Designing a minibinder against an alcohol dehydrogenase-like domain

The surface this binder covers is built largely from beta strands, rich in alanine and valine and bordered by loops, short helical stretches and a few charged side chains. It belongs to an alcohol dehydrogenase-like N-terminal domain-containing protein from Actinomycetes.

Target sequence: MRAVQFATFGGPEVLAPVALPRPEPGPGQVRVLVAVAGVNAVDGKLRSGAMEQIMPLALPHVPGSEVAGVVTAVGDGAEAEVGDAVFGWADTGGYAEQALMSTWLAN

Starting minibinder, 94 residues: MFLVQIFVESDDEFTLIIEEIDEDEEEPERITRRVSERALRRAAEFLIEKTGFGGAEEAAEKAIEEAKKNGEYRFIANANTDLSEIERVIEENN

Predicted complex (target, then binder):
Amino acid sequence: MRAVQFATFGGPEVLAPVALPRPEPGPGQVRVLVAVAGVNAVDGKLRSGAMEQIMPLALPHVPGSEVAGVVTAVGDGAEAEVGDAVFGWADTGGYAEQALMSTWLAN
Amino acid sequence: MFLVQIFVESDDEFTLIIEEIDEDEEEPERITRRVSERALRRAAEFLIEKTGFGGAEEAAEKAIEEAKKNGEYRFIANANTDLSEIERVIEENN
């Protein structure tokens, strides 16, 4: 799948396209086809390294915590159906074609 | 996949950068424009509408509000369109 990640801390110029394997949902997760994903000021601070003393970040990292999309797979015990329109918080980063979510709201 | 960047320049002036991201592209195509808030809203609405998800007006308004609050905002949209269509929307509303 197409994604955008950073492998080093820095300004917006460190964001780079990458091909990643499609994520598969574990228990309580869903996979969504990402329609829109937002980046906020916290995501910019994470990319710059400004938050490293408080929130250490494993690199490379796919940004975009807030995701709107359509469920394409449902892990064991997740309360959703394929085709559900949802928004929520990505476990794997929203700057991708697909993302995993553990917490979402129906749209 | 489109990466959208919004920078606030002044009250009714924004820099809008839209980059089409492709796995096979060595160099992604992009447009950069100075836009009014009206053109910004129409372009964001169009792009988000082309994802097919819904709520484009509300999402575009949220993006503009976040950009004004923070001086910038970034989002991606997996939209079924191209840069030529997006550019026409900008030009028609700017």

The binder's fourth strand and the following loop form backbone hydrogen bonds with target Ala35, Ala37 and Val39. Each design below mutates the parent, meaning the best design so far, and every mutation is in the binder. All structures and binding effects here are computed predictions, not experimental measurements.

Design 1. Problem: Binder Met1 rests against target Arg2, Ala3 and Ala96, while Gln5, on the first strand, grazes target Pro12. The binder's loop residue Phe53 covers target Ala35, Ala68, Gly69 and Ala85. What does Met1Arg/Gln5Glu/Phe53Met do? Solution: The modelled interaction gets much weaker, and the starting design stays. The binder can no longer be placed reliably on the target, so there are no contacts to show which mutation is responsible.

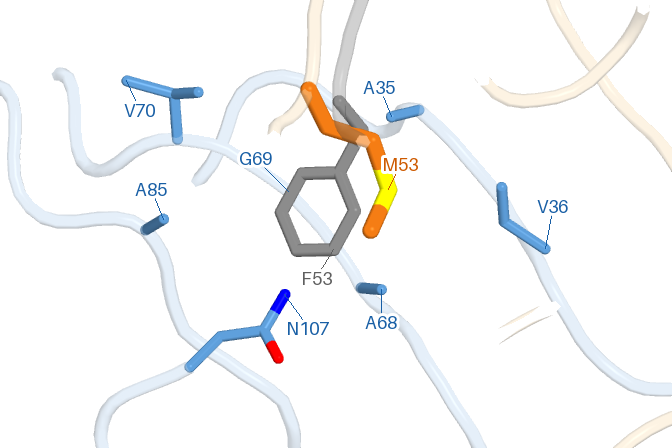
Phe53Met near target Ala35, Ala68, Gly69 and Ala85, with the old side chain in gray, the new one in orange and target residues in blue. Throughout, dashed lines are the polar contacts of just the one model drawn; a bond that most other predictions lack is treated as absent in the text.

Design 2. Problem: Arg74, on the binder's fourth strand, touches target Pro12 and sits near the positive charge of target Arg47. How does Arg74Glu fare? Solution: It is predicted to be advantageous and joins the parent. Glu74 keeps the backbone bond to target Val39, forms a salt bridge with Arg47, and both packs against and hydrogen-bonds to Tyr95. Turning charge repulsion into attraction probably accounts for much of the gain.

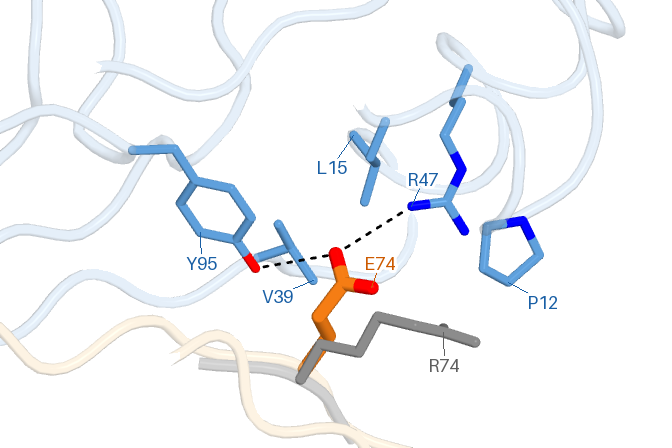
Arg74Glu among target Pro12, Val39, Arg47 and Tyr95.

Design 3. Problem: The binder's loop residue Ile21 contacts target Val4 and makes a backbone hydrogen bond to Arg2. Binder Gln5 brushes target Pro12, and binder Glu25 has no steady partner. What comes of Gln5Asn/Ile21Leu/Glu25Val? Solution: The set is predicted to be tolerated, without gain, so the parent stands. Leu21 only skims the target, and Asn5 and Val25 make no lasting contact. New packing between binder Glu23 and target Pro17 may offset the small losses.

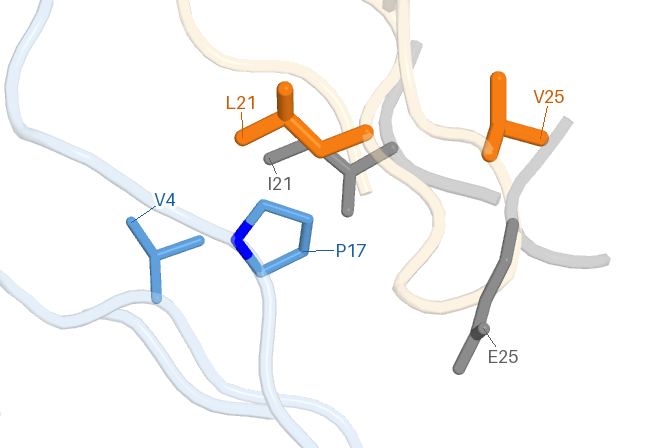
Ile21Leu/Glu25Val with target Val4 and Pro17.

Design 4. Problem: Binder Ile76, on the fourth strand, lies against target Ala37 and Tyr95. In the loop beyond it, Asn78 hydrogen-bonds to the backbone of target Val34 and Ala96, while Ala59, in the binder's second helix, has no steady contact. What is the effect of Ala59Ile/Ile76Leu/Asn78Phe? Solution: The modelled interaction gets stronger, and all three mutations carry forward. Phe78 packs against target Val34, Ala96 and Glu97, Leu76 meets target Val4 and Tyr95, and Ile59 just reaches target Val36 and Ala68. More nonpolar contact around intact backbone pairing is the likely reason, though no single mutation can take the credit.

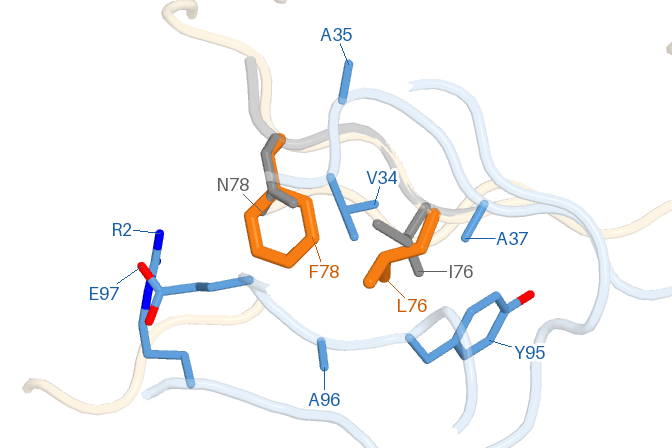
Ile76Leu/Asn78Phe beside target Val34, Ala37, Tyr95, Ala96 and Glu97.

Design 5. Problem: Binder Ile59 lightly touches target Val36 and Ala68, and binder Leu76 spans target Val4 and Tyr95. How does Ile59Leu/Leu76Val compare? Solution: The pair is predicted to be damaging and is dropped. Val76 keeps Tyr95 but loses Val4, Leu59 grazes only Val36, and binder Glu74 stops packing against target Val39. Valine may be too short here, although position 59 could also contribute.

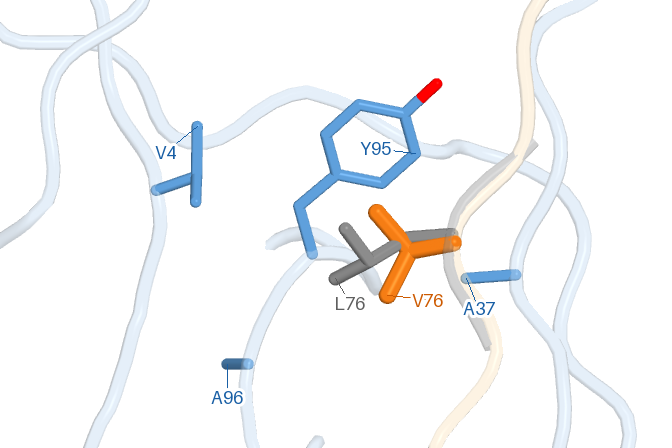
Leu76Val with target Val4, Ala37 and Tyr95.

Design 6. Problem: Binder Glu74 pairs with target Arg47, and binder Phe78 lies on target Val34, Ala96 and Glu97. What happens with Glu74Ile/Phe78His? Solution: The modelled interaction becomes far weaker, so the parent is kept. Ile74 finds target Pro12, Leu15 and Tyr95, while His78 retains much of the packing and hydrogen-bonds to the backbone of target Ala96. Losing the salt bridge at 74 is a plausible cost, even though binder Glu72 now pairs with Arg47. The more polar ring at 78 may add to it.

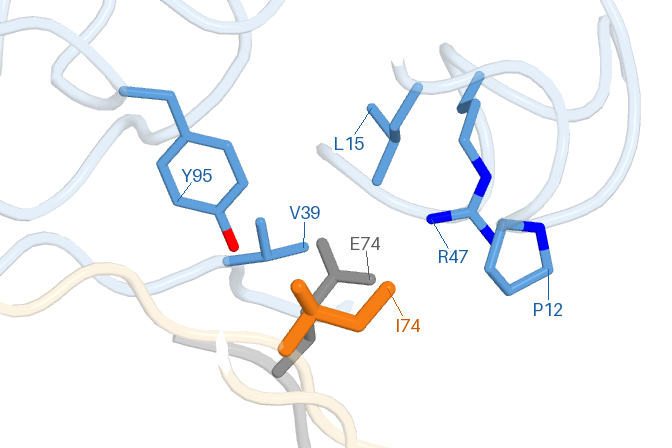
Glu74Ile among target Pro12, Leu15, Arg47 and Tyr95.

Design 7. Problem: In this parent, Gln5 rests on target Pro12, and Leu76 on target Val4 and Tyr95. Where does Gln5Asn/Leu76Phe lead? Solution: It gives a weaker modelled interaction and is set aside. Phe76 touches the same residues as leucine, and Asn5 only just reaches Pro12, so the contacts explain little. Since Gln5Asn was part of a tolerated set earlier, an awkward fit of the larger ring is one possibility.

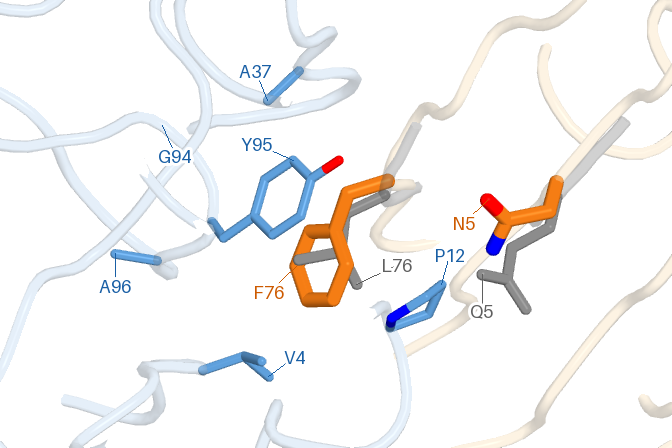
Gln5Asn/Leu76Phe near target Val4, Pro12 and Tyr95.

Design 8. Problem: Binder Gln5 contacts target Pro12, binder Leu76 contacts target Val4 and Tyr95, and binder Phe78 covers target Val34, Ala96 and Glu97. What does Gln5Arg/Leu76Ala/Phe78Tyr bring? Solution: The combination is predicted to be severely damaging, and the parent remains. Arg5 and Tyr78 preserve the old packing, with tyrosine adding hydrogen bonds to the target backbone. Ala76 loses Val4, however, and binder Leu3 loses target Leu15. As with valine, a short side chain at 76 is a likely but unisolated cause.

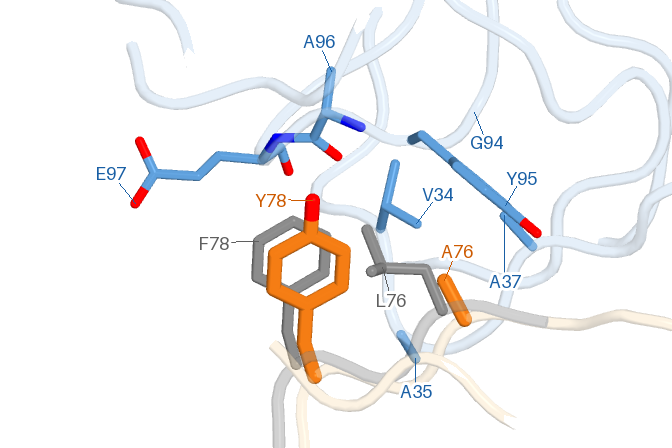
Leu76Ala/Phe78Tyr beside target Val34, Tyr95, Ala96 and Glu97.

Design 9. Problem: Glu29 and Gly54 sit in binder loops, and neither touches the target consistently. What follows from Glu29Pro/Gly54Pro? Solution: The two prolines are predicted to be advantageous and enter the parent. Pro54 settles against target Ala85, while Pro29 makes no steady contact. The added packing may help, as may proline's restriction of loop motion, but the two mutations are not tested separately.

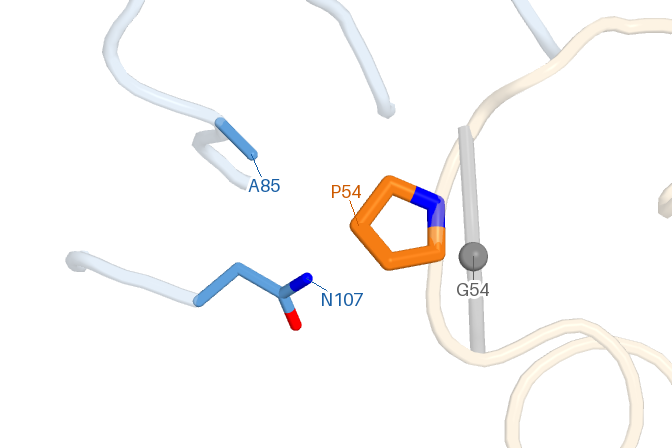
Gly54Pro with target Ala85 and Asn107.

Design 10. Problem: Ser84, in the binder's third helix, has no regular contact with the target. Does Ser84Glu change the picture? Solution: The modelled interaction stays about the same, and the mutation is not adopted. Glu84 finds no target partner either, which probably explains why the extra charge matters so little.

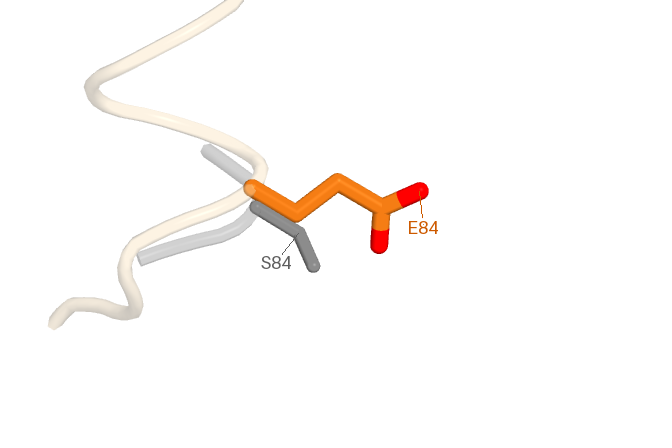
Ser84Glu, with no target residue close enough to be drawn.

Design 11. Problem: Binder Gln5 touches target Pro12, and Ile48, in the binder's first helix, touches target Val36. Lys62, in its second helix, has no stable partner in this parent. How does Gln5Asn/Ile48Val/Lys62Arg perform? Solution: These mutations are predicted to be tolerated but leave the parent in place. Asn5 and Val48 keep their contacts, and Arg62 forms a salt bridge with target Glu66. That bridge may be worth little in competition with water, or the shorter side chains may cancel its benefit.

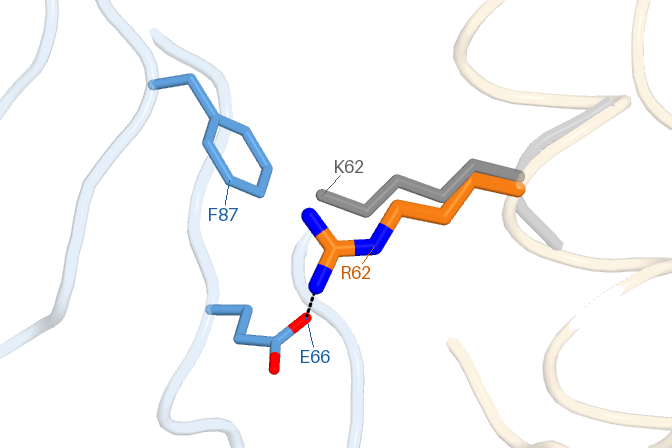
Lys62Arg near target Glu66 and Phe87.

Design 12. Problem: Leu3, on the binder's first strand, packs against target Leu15 and Tyr95. Binder Phe53 now spreads over target Ala35, Ala68, Gly69, Val70, Ala85 and Asn107. What results from Leu3Asp/Phe53Asn? Solution: The modelled interaction weakens sharply, and both mutations are discarded. Asp3 has no steady contact. Asn53 hydrogen-bonds to the backbone of target Leu33 but packs only against Ala35 and Gly69, and binder Glu74 loses its hold on target Tyr95. Small polar groups appear to be poor substitutes on these largely nonpolar patches, though the share of each is unknown.

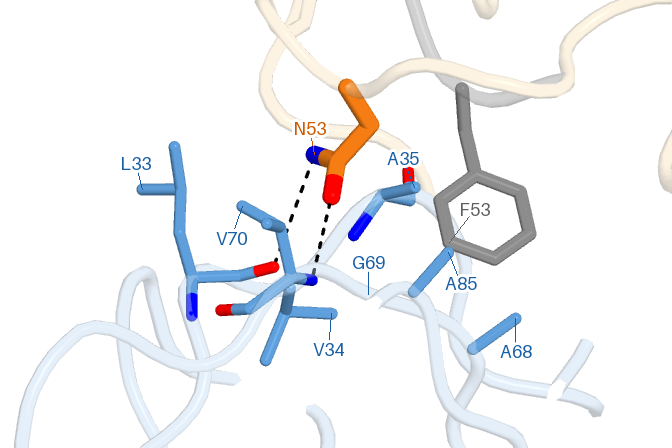
Phe53Asn among target Leu33, Ala35, Gly69, Val70 and Ala85.

Design 13. Problem: Binder Glu74 engages target Val39, Arg47 and Tyr95. With the rest of the parent now changed, what does the reversion Glu74Arg do? Solution: It is predicted to be highly damaging, so glutamate stays. Arg74 retains the backbone bond to Val39 but loses Tyr95 and again puts positive charge beside Arg47. Binder Leu3, Gln5 and Leu76 also lose contacts. This single mutation shows that position 74 matters in the predictions, and suggests that repulsion there loosens neighbouring packing.

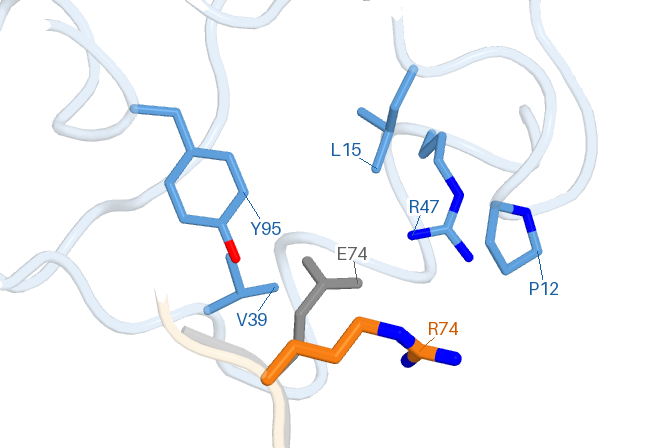
Glu74Arg beside target Val39, Arg47 and Tyr95.

Design 14. Problem: The binder's loop residue Glu23 hydrogen-bonds to the backbone of target Ala19. Phe7, on the binder's first strand, and Glu37, in its first helix, lack steady contacts. What is the outcome of Phe7Tyr/Glu23Arg/Glu37Leu? Solution: A stronger modelled interaction makes this the new parent. Tyr7 brushes target Pro12, Arg23 brushes target Pro17, and Leu37 has no lasting partner. These light contacts hardly explain the gain, which may come indirectly from a new salt bridge between binder Asp22 and target Arg2.

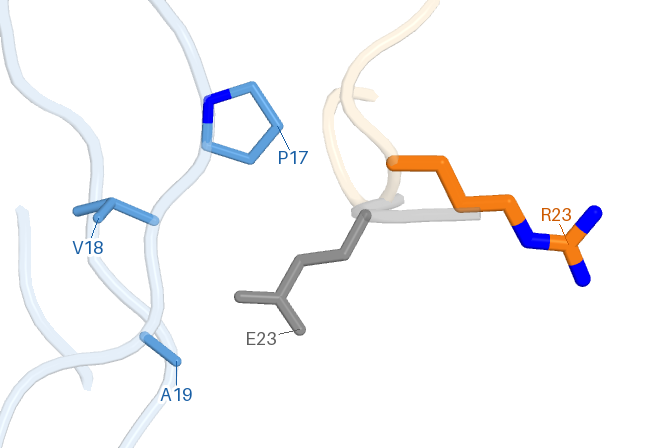
Glu23Arg with target Pro17, Val18 and Ala19.

Design 15. Problem: Binder Arg23 grazes target Pro17, Ala56 in the binder's second helix has no steady contact, and binder Phe78 covers target Val34, Ala96 and Glu97. How does Arg23Asp/Ala56Ser/Phe78Gly turn out? Solution: The modelled interaction gets far weaker, and the parent holds. Gly78 keeps only the backbone bond to target Ala35, Asp23 skims target Arg2, and Ser56 finds no partner. Removing the ring is the likeliest cause, since glycine offers no side chain for packing and makes a loop more flexible.

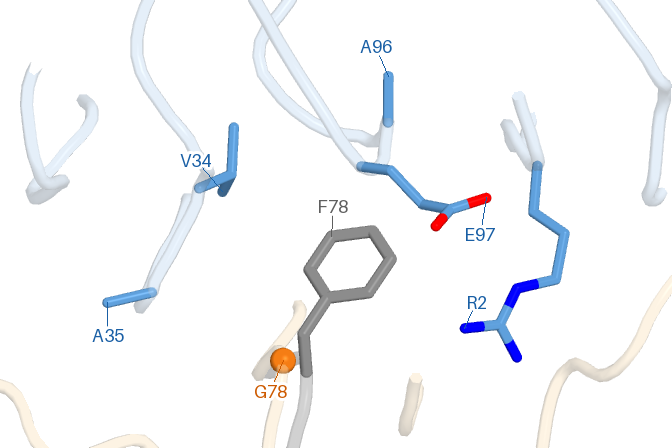
Phe78Gly near target Val34, Ala35, Ala96 and Glu97.

Design 16. Problem: Binder Ile59 lightly contacts target Val36 and Ala68, while binder Glu74 reaches both Arg47 and Tyr95 on the target. What about Ile59Pro/Glu74Asp? Solution: This pair is predicted to be very damaging and is not kept. Asp74 preserves the salt bridge but loses the packing and hydrogen bond with Tyr95, and Pro59 has no steady contact. Glutamate's length may matter alongside its charge, but proline could also distort the second helix.

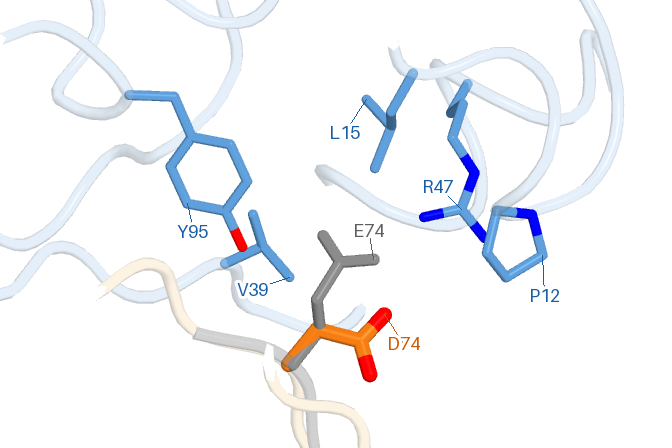
Glu74Asp with target Val39, Arg47 and Tyr95.

Design 17. Problem: Binder Phe53 covers the patch around target Gly69, Phe75 on the binder's fourth strand touches target Val36, and binder Phe78 lies on target Val34, Ala96 and Glu97. What does Phe53Tyr/Phe75Met/Phe78Glu yield? Solution: The modelled interaction gets weaker, leaving the parent unchanged. Tyr53 hydrogen-bonds to the backbone of target Val86 but loses Val70 and Ala85, and Met75 still meets Val36. Glu78 trades the ring's packing for a salt bridge with target Arg2. The new polar bonds apparently do not repay the lost nonpolar contact.

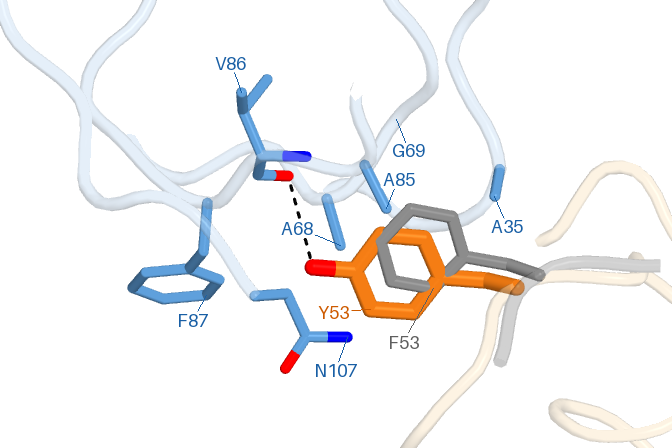
Phe53Tyr among target Ala35, Gly69, Ala85, Val86 and Asn107.

The best design overall is design 14, with a modelled interaction far stronger than that of the start. It carries Phe7Tyr/Glu23Arg/Glu29Pro/Glu37Leu/Gly54Pro/Ala59Ile/Arg74Glu/Ile76Leu/Asn78Phe.

Final sequence: MFLVQIYVESDDEFTLIIEEIDRDEEEPPRITRRVSLRALRRAAEFLIEKTGFPGAEEIAEKAIEEAKKNGEYEFLAFANTDLSEIERVIEENN

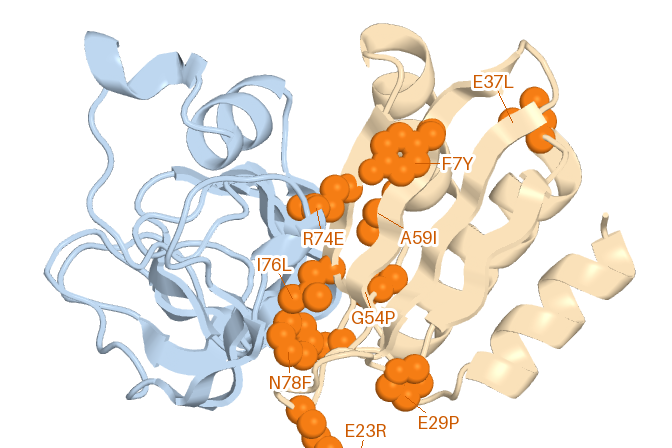
The whole final complex, with the target in pale blue, the binder in pale orange and side chains that differ from the start as orange spheres.

What does this target want from a binder? The predictions favor backbone pairing with target Ala35, Ala37 and Val39 through binder positions 78, 76 and 74. The clearest side-chain preference, supported by single mutations in both directions, is glutamate over arginine at 74, where it reaches target Arg47 and Tyr95.

The other preferences come from combined mutations and are less certain. They point to leucine at 76 for target Val4 and Tyr95, phenylalanine at 78 for target Val34, Ala96 and Glu97, phenylalanine at 53 for the small residues around target Gly69, and leucine at 3 for target Leu15 and Tyr95. Loop prolines at 29 and 54 are favored as a pair.

The predictions argue against positive charge at 74, and more tentatively against shrinking or enlarging Leu76, removing the ring at 78, or putting proline in the second helix. They also disfavor giving up nonpolar packing for an extra hydrogen bond or salt bridge at binder positions 53 and 78.